Researcher: The target is a DeoR family transcriptional regulator from Streptomyces, possibly just one domain of it: MSAHRDRQNRLLDAIRTHGGTWNTSSVLDLYKLTDPGVVCRHTARRDLDVLHRTGHLTVINEPNNRHYELSVRHRAAA

The starting binder is a nanobody: QVQLVESGGGLVQAGGSLRLSCAASGRSVSTYSMGWFRQAPGKEREFVAAIRWANGNTYYADSVKGRFTISRDNAKNTVYLQMNSLKPEDTAVYYCAAIFILYPGDLHYFRPLYWGQGTQVTVSS

Here is the predicted structure of the unmutated complex.
Amino acid sequence: MSAHRDRQNRLLDAIRTHGGTWNTSSVLDLYKLTDPGVVCRHTARRDLDVLHRTGHLTVINEPNNRHYELSVRHRAAA
Amino acid sequence: QVQLVESGGGLVQAGGSLRLSCAASGRSVSTYSMGWFRQAPGKEREFVAAIRWANGNTYYADSVKGRFTISRDNAKNTVYLQMNSLKPEDTAVYYCAAIFILYPGDLHYFRPLYWGQGTQVTVSS
Repeated sequence: MSAHRDRQNRLLDAIRTHGGTWNTSSVLDLYKLTDPGVVCRHTARRDLDVLHRTGHLTVINEPNNRHYELSVRHRAAA
Repeated sequence: QVQLVESGGGLVQAGGSLRLSCAASGRSVSTYSMGWFRQAPGKEREFVAAIRWANGNTYYADSVKGRFTISRDNAKNTVYLQMNSLKPEDTAVYYCAAIFILYPGDLHYFRPLYWGQGTQVTVSS
């Protein structure tokens, strides 16, 4: 399994566990704890986009505040 | 990206109560969990309590269980620490922190990312 896919799976697991709304900056904050070698905003943006395009996240486009949350179908994990 | 302002500290007699507040502002505040840490003179900063913003689940250090209650007001982006049955050993500077709770059953994975400036709590005998 590729290193990119492993990181993206860890991100998804954290989003499922923690909930809330996520943007590039909050993903980088998470990576400080889980993937400390990742410092590039492009990587965090790409990871969120992958999770959005694969149906795990819903994007919310607000002026100067693009962010993501778990898609409704995935929020009720139990 | 999160700014934290604590208030509510002061001097109180042993057995008394005090309520701390932590107002949070910034982008994606709901992403983070909020916690309280404290630092007594000459000691390291220690975990006190945390609340997961999204679902309201709470976590406490053993030394404060049953005496302290953490709560939130989502409309005000504010977290509270109600401290009852205060003891002189609770004397410390109390800090609000934004944290991630990665493994809820394992407090060793609580790692603060943003800190407030702190509020002094002094409990006299």

Where does it sit?

Modeller: On the target's stretch from Thr17 to Thr34, where helical segments flank a loop running from Gly19 to Asn23. The binder's CDR1 lies along Thr21, Trp22, Ser26 and Asp29, CDR2 meets Thr17 and Gly19, and CDR3 reaches from His18 to Leu33. Numbering is sequential along each chain, with no antibody scheme. All structures and binding effects here come from computation, not measurement.

Researcher: Take the binder's Leu102→Tyr/Pro104→Leu in CDR3. Good idea or bad idea for binding?

Modeller: Bad idea; predicted binding drops, and the starting design remains the baseline. Leu102 rests against the target's Leu33, while Pro104 has no regular partner. The variant cannot be placed reliably. Tyrosine may be too bulky, or losing proline may loosen the loop.

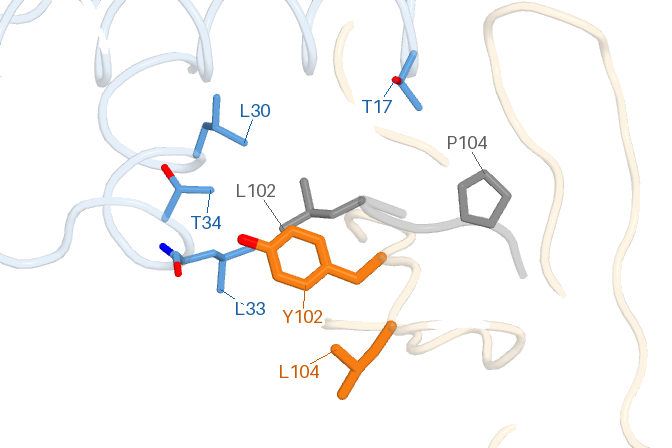
Leu102→Tyr/Pro104→Leu near the target's Thr17, Leu30, Leu33 and Thr34, with old side chains gray, new ones orange and target residues blue. The close-ups each come from a single predicted structure, whose polar contacts are dashed; some don't hold up in repeat predictions, and the text doesn't count them.

Researcher: With Ile99→Leu/Leu113→Val, does the binder hold on any differently?

Modeller: Yes, it is predicted to hold on better, and this becomes the baseline. Both positions are in CDR3. Neither residue at 99 steadily touches the target, and valine at 113 meets the target's Asp29 just as leucine does. These contacts don't explain the gain, and neither change can take the credit alone.

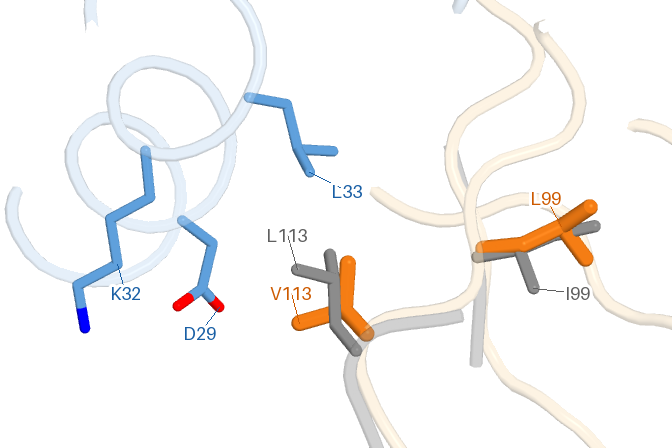
Ile99→Leu/Leu113→Val with the target's Asp29, Lys32 and Leu33.

Researcher: Identify the impact of Arg27→Ala/Ile101→Phe on binding strength.

Modeller: Predicted strength decreases, so the baseline stays. In CDR1, Arg27 hydrogen-bonds to the backbone of the target's Asn64, whereas alanine only grazes its Asn23. In CDR3, position 101 keeps its backbone hydrogen bond to the target's His18. The binder's Leu102 shifts from the target's Thr34 to Leu33, and Ala54 and Val113 lose their contacts. Either change could be responsible.

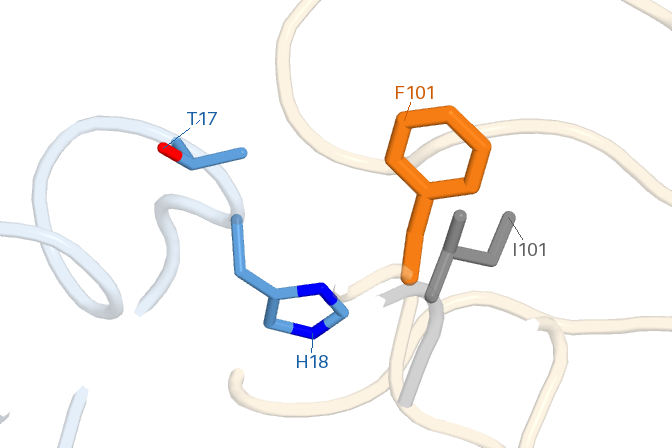
Ile101→Phe beside the target's Thr17 and His18.

Researcher: Is Arg111→Lys a good idea or a bad one?

Modeller: Neither, really. Predicted binding holds steady, and the baseline keeps arginine. Both side chains lie against the target's Leu33, suggesting that this CDR3 contact uses the long hydrocarbon stem they share.

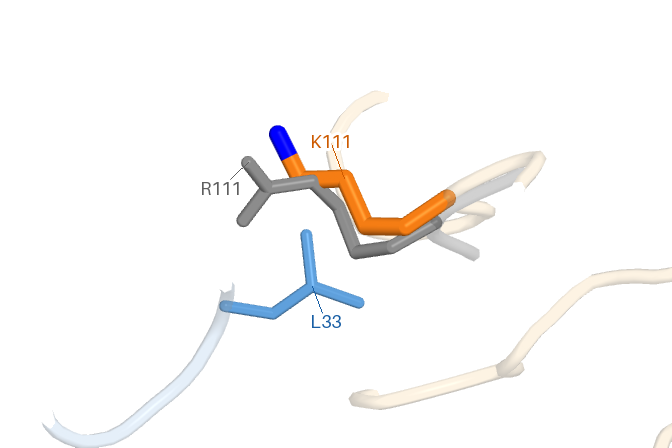
Arg111→Lys next to the target's Leu33.

Researcher: If we swap in Tyr32→Ser, does the hold change?

Modeller: Yes, the predicted hold is far weaker, so tyrosine stays. This CDR1 residue hydrogen-bonds to the target's Asp29, and with serine no dependable pose emerges. Serine also has a hydroxyl, but probably lacks the reach to deliver it there.

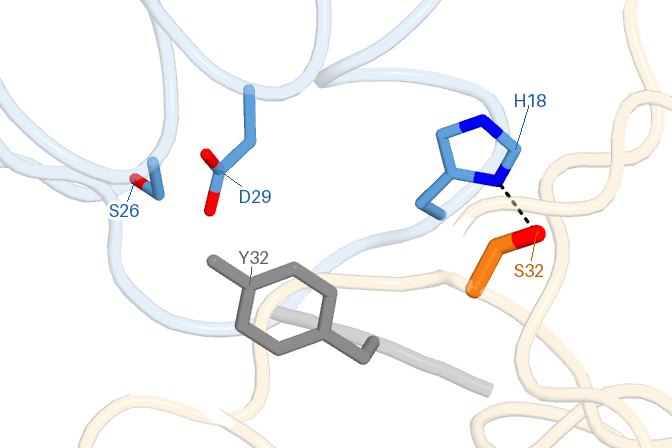
Tyr32→Ser with the target's His18, Ser26 and Asp29.

Researcher: What does Arg111→Gly/Tyr114→Gly do to binding strength?

Modeller: Predicted strength decreases sharply, and the baseline stands. Arg111 covers the target's Leu33, while Tyr114 both lies against and hydrogen-bonds to its Asp29. Without those side chains the binder's position is uncertain. The glycines may also make CDR3 too flexible.

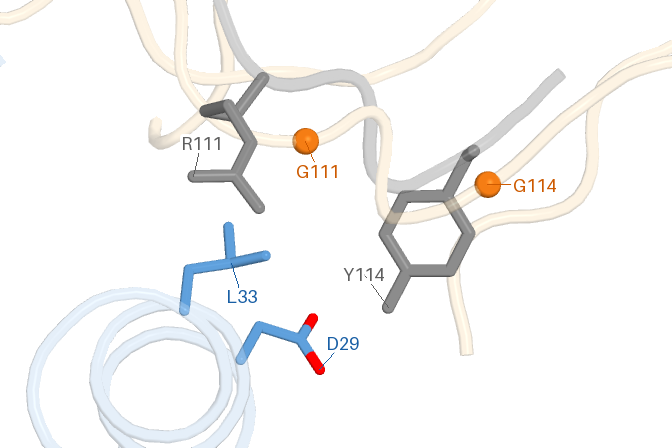
Arg111→Gly/Tyr114→Gly opposite the target's Asp29 and Leu33.

Researcher: Leu102→Thr: good idea or bad?

Modeller: Bad idea; predicted affinity falls, so leucine stays. In the baseline it touches the target's Thr34, but threonine finds no lasting partner. The binder also loses Ala54's contact with the target's Gly19 and Ile101's backbone bond to its His18. A shorter, more polar residue seems less able to seat CDR3 here.

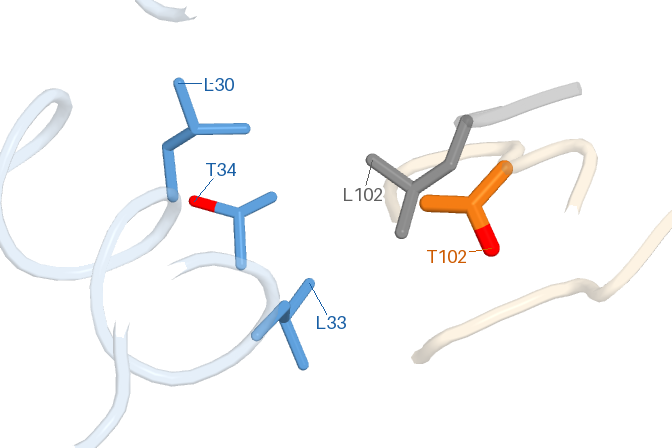
Leu102→Thr near the target's Leu30, Leu33 and Thr34.

Researcher: Does Tyr32→Arg alter how the binder holds on?

Modeller: Yes, it is predicted to lose much of its hold, and the baseline is unchanged. Arginine could in principle replace tyrosine's hydrogen bond to the target's Asp29 with a salt bridge, yet no convincing pose results. Length and opposite charge apparently cannot substitute for the rigid ring and its hydroxyl.

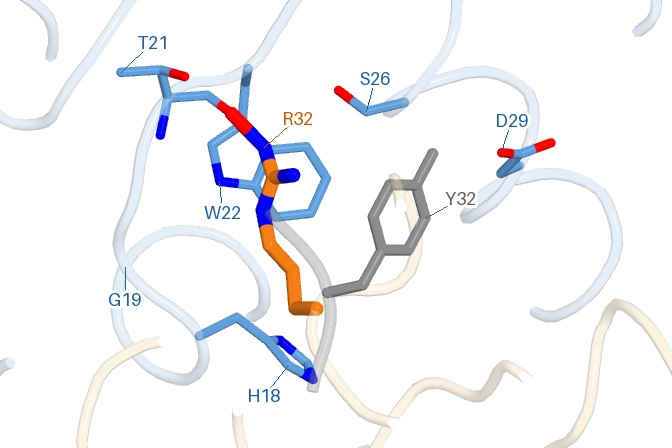
Tyr32→Arg among the target's His18, Gly19, Thr21, Trp22, Ser26 and Asp29.

Researcher: Identify the impact of Ala54→His/Phe100→Leu.

Modeller: Predicted binding strength decreases, so neither is kept. In CDR2, histidine meets the target's Gly19 as alanine does. In CDR3, Phe100 spans the target's His18, Trp22, Asp29, Leu30 and Leu33, and leucine gives up Trp22 and Leu33. The binder's Thr31, Ser33 and Ile101 make new contacts with the target's His18, but Ile101's backbone bond and Leu102's contact with Thr34 disappear. Leucine may underfill this largely hydrophobic patch, though histidine could contribute too.

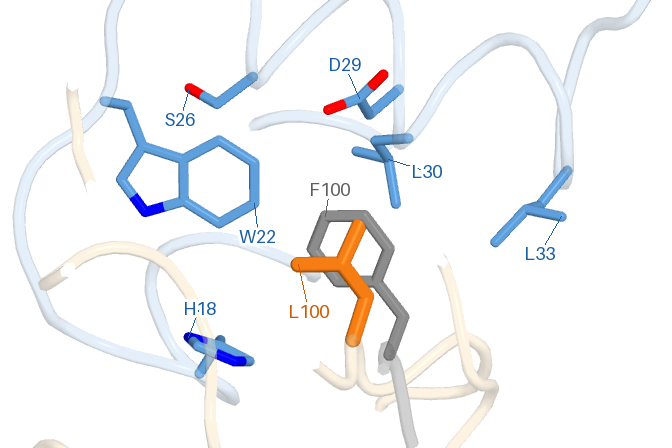
Phe100→Leu against the target's His18, Trp22, Ser26, Asp29, Leu30 and Leu33.

Researcher: Good idea or bad idea: Leu102→Gly/Tyr114→Ala?

Modeller: Bad idea; predicted binding drops steeply, and the baseline stays. The changes remove the side chains meeting the target's Thr34 and Asp29, and the complex has no clear arrangement. Both trials that remove Tyr114 fare very poorly, which suggests it matters, although neither isolates it.

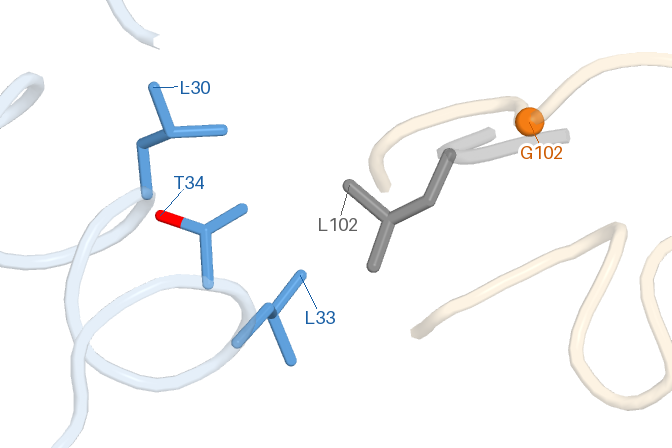
Leu102→Gly near the target's Leu30, Leu33 and Thr34.

Researcher: If we swap in Ile101→Pro/Val113→Leu, is the hold any different?

Modeller: Yes, it is predicted to be much weaker, so both are discarded. The baseline has Ile101's backbone bonded to the target's His18 and Val113 against its Asp29, while the variant has no trustworthy pose. Proline is the likelier cause, since it lacks a backbone NH and restricts the loop, whereas the starting design accommodates Leu113.

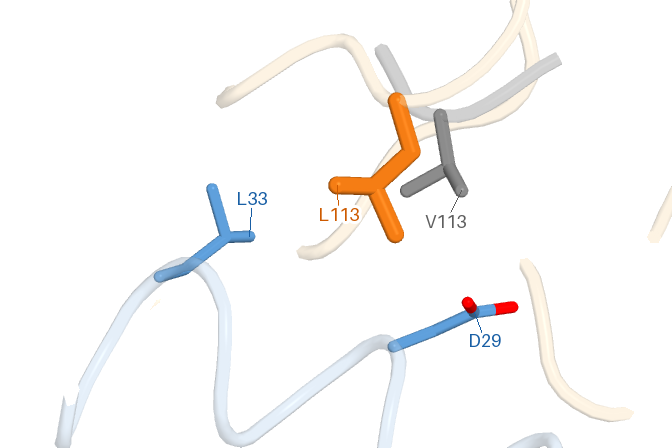
Val113→Leu beside the target's Asp29 and Leu33.

Researcher: What is the impact of Tyr32→Asp?

Modeller: Predicted binding strength decreases greatly, and tyrosine remains. A hydrogen-bond donor facing the target's Asp29 gives way to a short, negative side chain, and the binder cannot be positioned with any certainty. Charge repulsion may add to the loss of ring and reach.

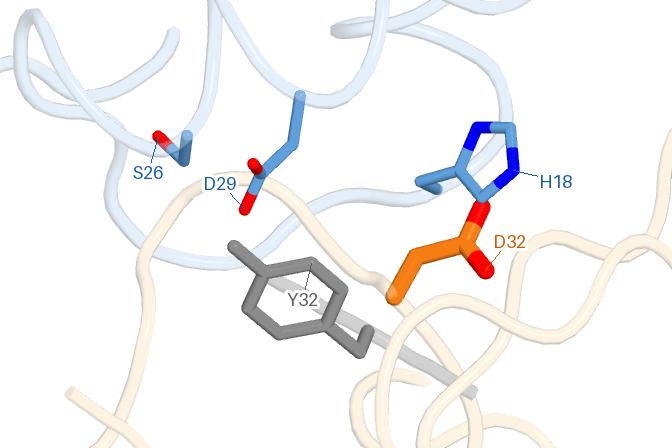
Tyr32→Asp laid onto the baseline's pose, with the target's His18, Ser26 and Asp29.

Researcher: And Ala54→Tyr, good idea or bad?

Modeller: Bad idea; predicted binding drops, so alanine stays. Tyrosine still touches the target's Gly19. The binder's Thr31 gains a backbone bond to the target's His18 and its Tyr103 meets Thr17, but Leu102 leaves the target's Thr34. A ring against this glycine loop may nudge the binder out of place, which would also fit the histidine trial.

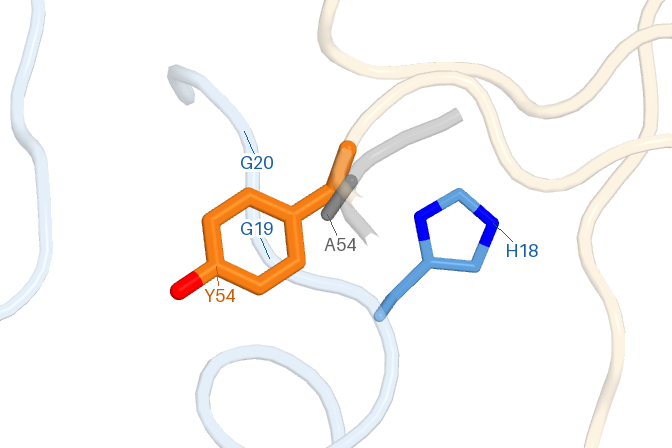
Ala54→Tyr by the target's His18, Gly19 and Gly20.

Researcher: Does the Thr31→Ser/His108→Thr variant hold on any differently?

Modeller: Yes, it is predicted to hold on better, and it becomes the baseline. In CDR1, Thr31 bonds to the backbone of the target's Thr21 and touches its Trp22 and Ser26; serine keeps only Trp22. However, the binder's Ser28 now lies against the target's Trp22 and Asn23, and Tyr32 against Ser26. Position 108 in CDR3 has no steady contact either way. Losing a methyl group may let CDR1 settle differently, but the changes are not separated.

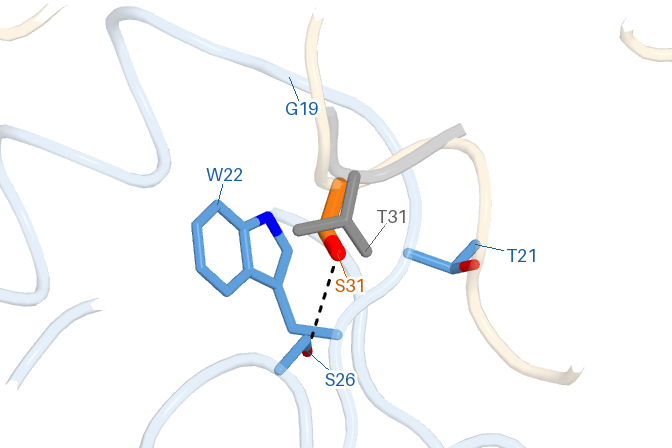
Thr31→Ser with the target's Gly19, Thr21, Trp22 and Ser26.

Researcher: Identify the impact of the binder's Ser33→Thr.

Modeller: Predicted binding strength increases, making this the baseline. Serine has no regular partner, and threonine just brushes the target's His18. More happens elsewhere. The binder's Arg27 leaves the target's Asn64 and Asn65 to lie against Ser25 and form a salt bridge with Asp29. Val113 gains the target's Leu33, while Ser28 loses its Trp22. The benefit may be indirect, with the branched side chain adjusting CDR1.

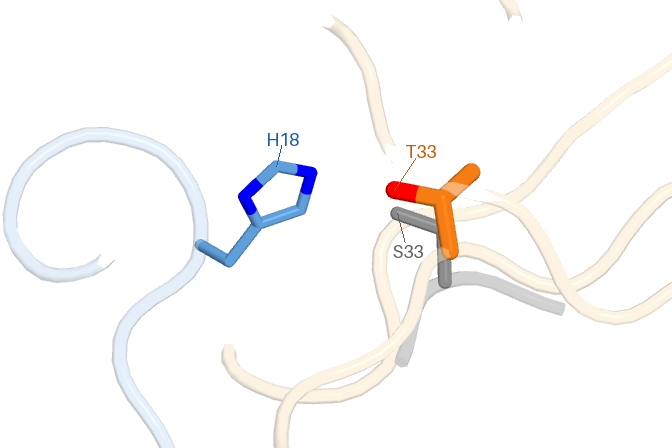
Ser33→Thr beside the target's His18.

Researcher: Arg52→Ile: good idea or bad idea?

Modeller: Good idea; predicted affinity rises, and the change joins the baseline. This CDR2 arginine touches the target's Thr17 and His18 and bonds to Thr17's backbone. Isoleucine keeps only the contact with His18. The binder's Thr33 now hydrogen-bonds to that histidine, and Leu102 meets the target's Thr34, though Ser30 loses a bond to its Thr21. A compact, uncharged neighbor may help the histidine fit against the binder.

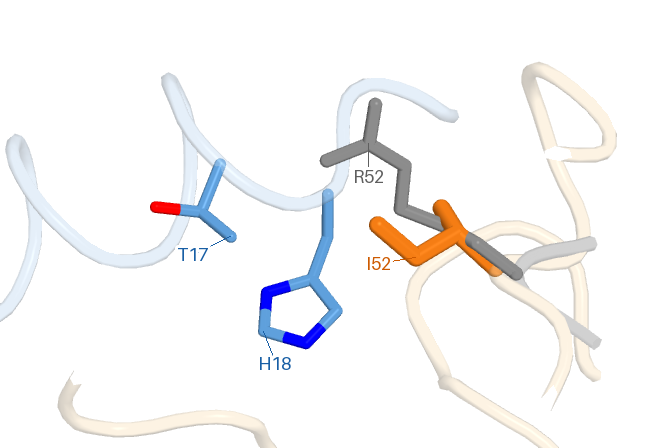
Arg52→Ile next to the target's Thr17 and His18.

Researcher: If we swap in Tyr32→Pro, does the hold change?

Modeller: Yes, the predicted hold weakens drastically, so the baseline stays. Tyrosine lies against the target's Ser26 and Asp29 and bonds to the latter; proline touches His18 instead. The binder's Arg27, Ser30 and Ser31 lose contacts with the target's Ser25, Thr21 and Trp22. Tyr103 picks up the target's Thr17 and Tyr114 bonds to its Lys32, without compensating. Every replacement tried at 32 lacks the ring and its hydroxyl, and proline may also distort CDR1.

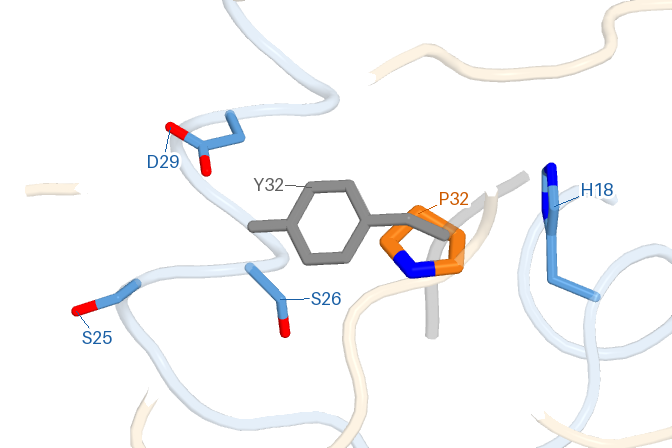
Tyr32→Pro with the target's His18, Ser25, Ser26 and Asp29.

Researcher: What does Ser30→Phe/Ser31→Asp do to binding strength?

Modeller: Predicted strength decreases severely, and neither is adopted. Ser30 bonds to the backbone of the target's Thr21, and Ser31 rests on its Trp22. The variant yields no reliable pose. Phenylalanine cannot make that side-chain bond and may crowd the loop, while aspartate puts a charge against tryptophan. Either could be to blame.

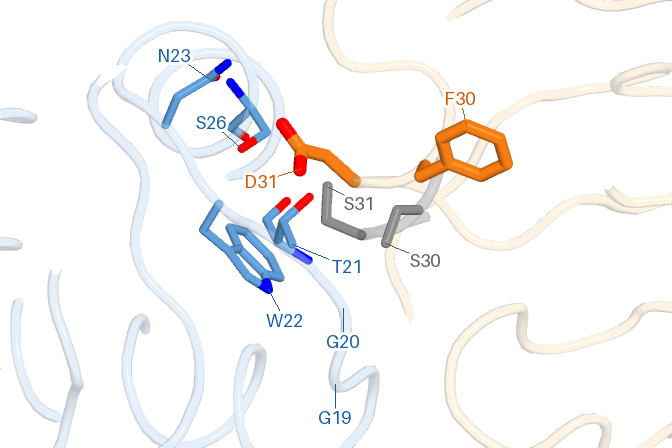
Ser30→Phe/Ser31→Asp laid onto the baseline's pose, along the target's Gly19 to Asn23 and Ser26.

Researcher: Which design comes out best overall?

Modeller: The one carrying Thr31→Ser/Ser33→Thr/Arg52→Ile/Ile99→Leu/His108→Thr/Leu113→Val. It is predicted to bind far better than the start, with a confidently modelled interface.

Its sequence is: QVQLVESGGGLVQAGGSLRLSCAASGRSVSSYTMGWFRQAPGKEREFVAAIIWANGNTYYADSVKGRFTISRDNAKNTVYLQMNSLKPEDTAVYYCAALFILYPGDLTYFRPVYWGQGTQVTVSS

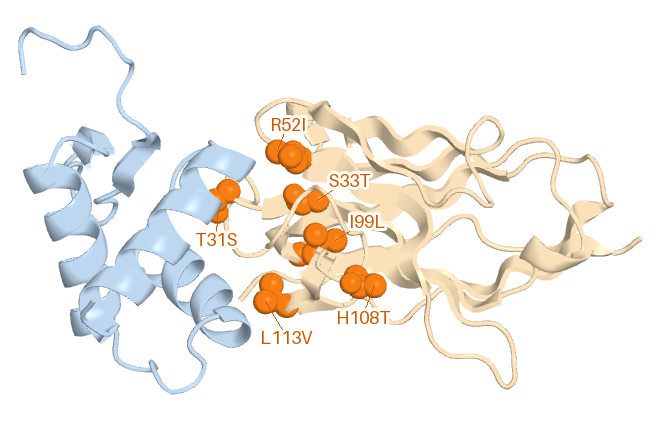
The whole final complex, with the target pale blue, the binder pale orange and side chains that differ from the start as orange spheres.

Researcher: So what does this target want from a binder?

Modeller: The predictions favor surrounding the target's Asp29 with the binder's Tyr32 and Tyr114 as hydrogen-bond donors and Arg27 as a salt-bridge partner. Tyr32 has the clearest support. They favor a broad hydrophobic side chain, Phe100, across the target's Trp22, Leu30 and Leu33, with Leu102, Val113 and a long arginine or lysine at 111 around the target's Leu33 and Thr34.

At the target's His18, they favor the binder's Thr33, a compact hydrophobic Ile52 and the backbone bond from Ile101. Along the target's Gly19 to Trp22 loop, they favor small binder residues: Ser30, Ser31 and Ala54.

They argue against replacing Tyr32, putting a ring at 54 or shortening Leu102. From paired changes only, they also discourage stripping Tyr114, shrinking Phe100, placing proline at 101, and adding bulk or charge at 30 and 31.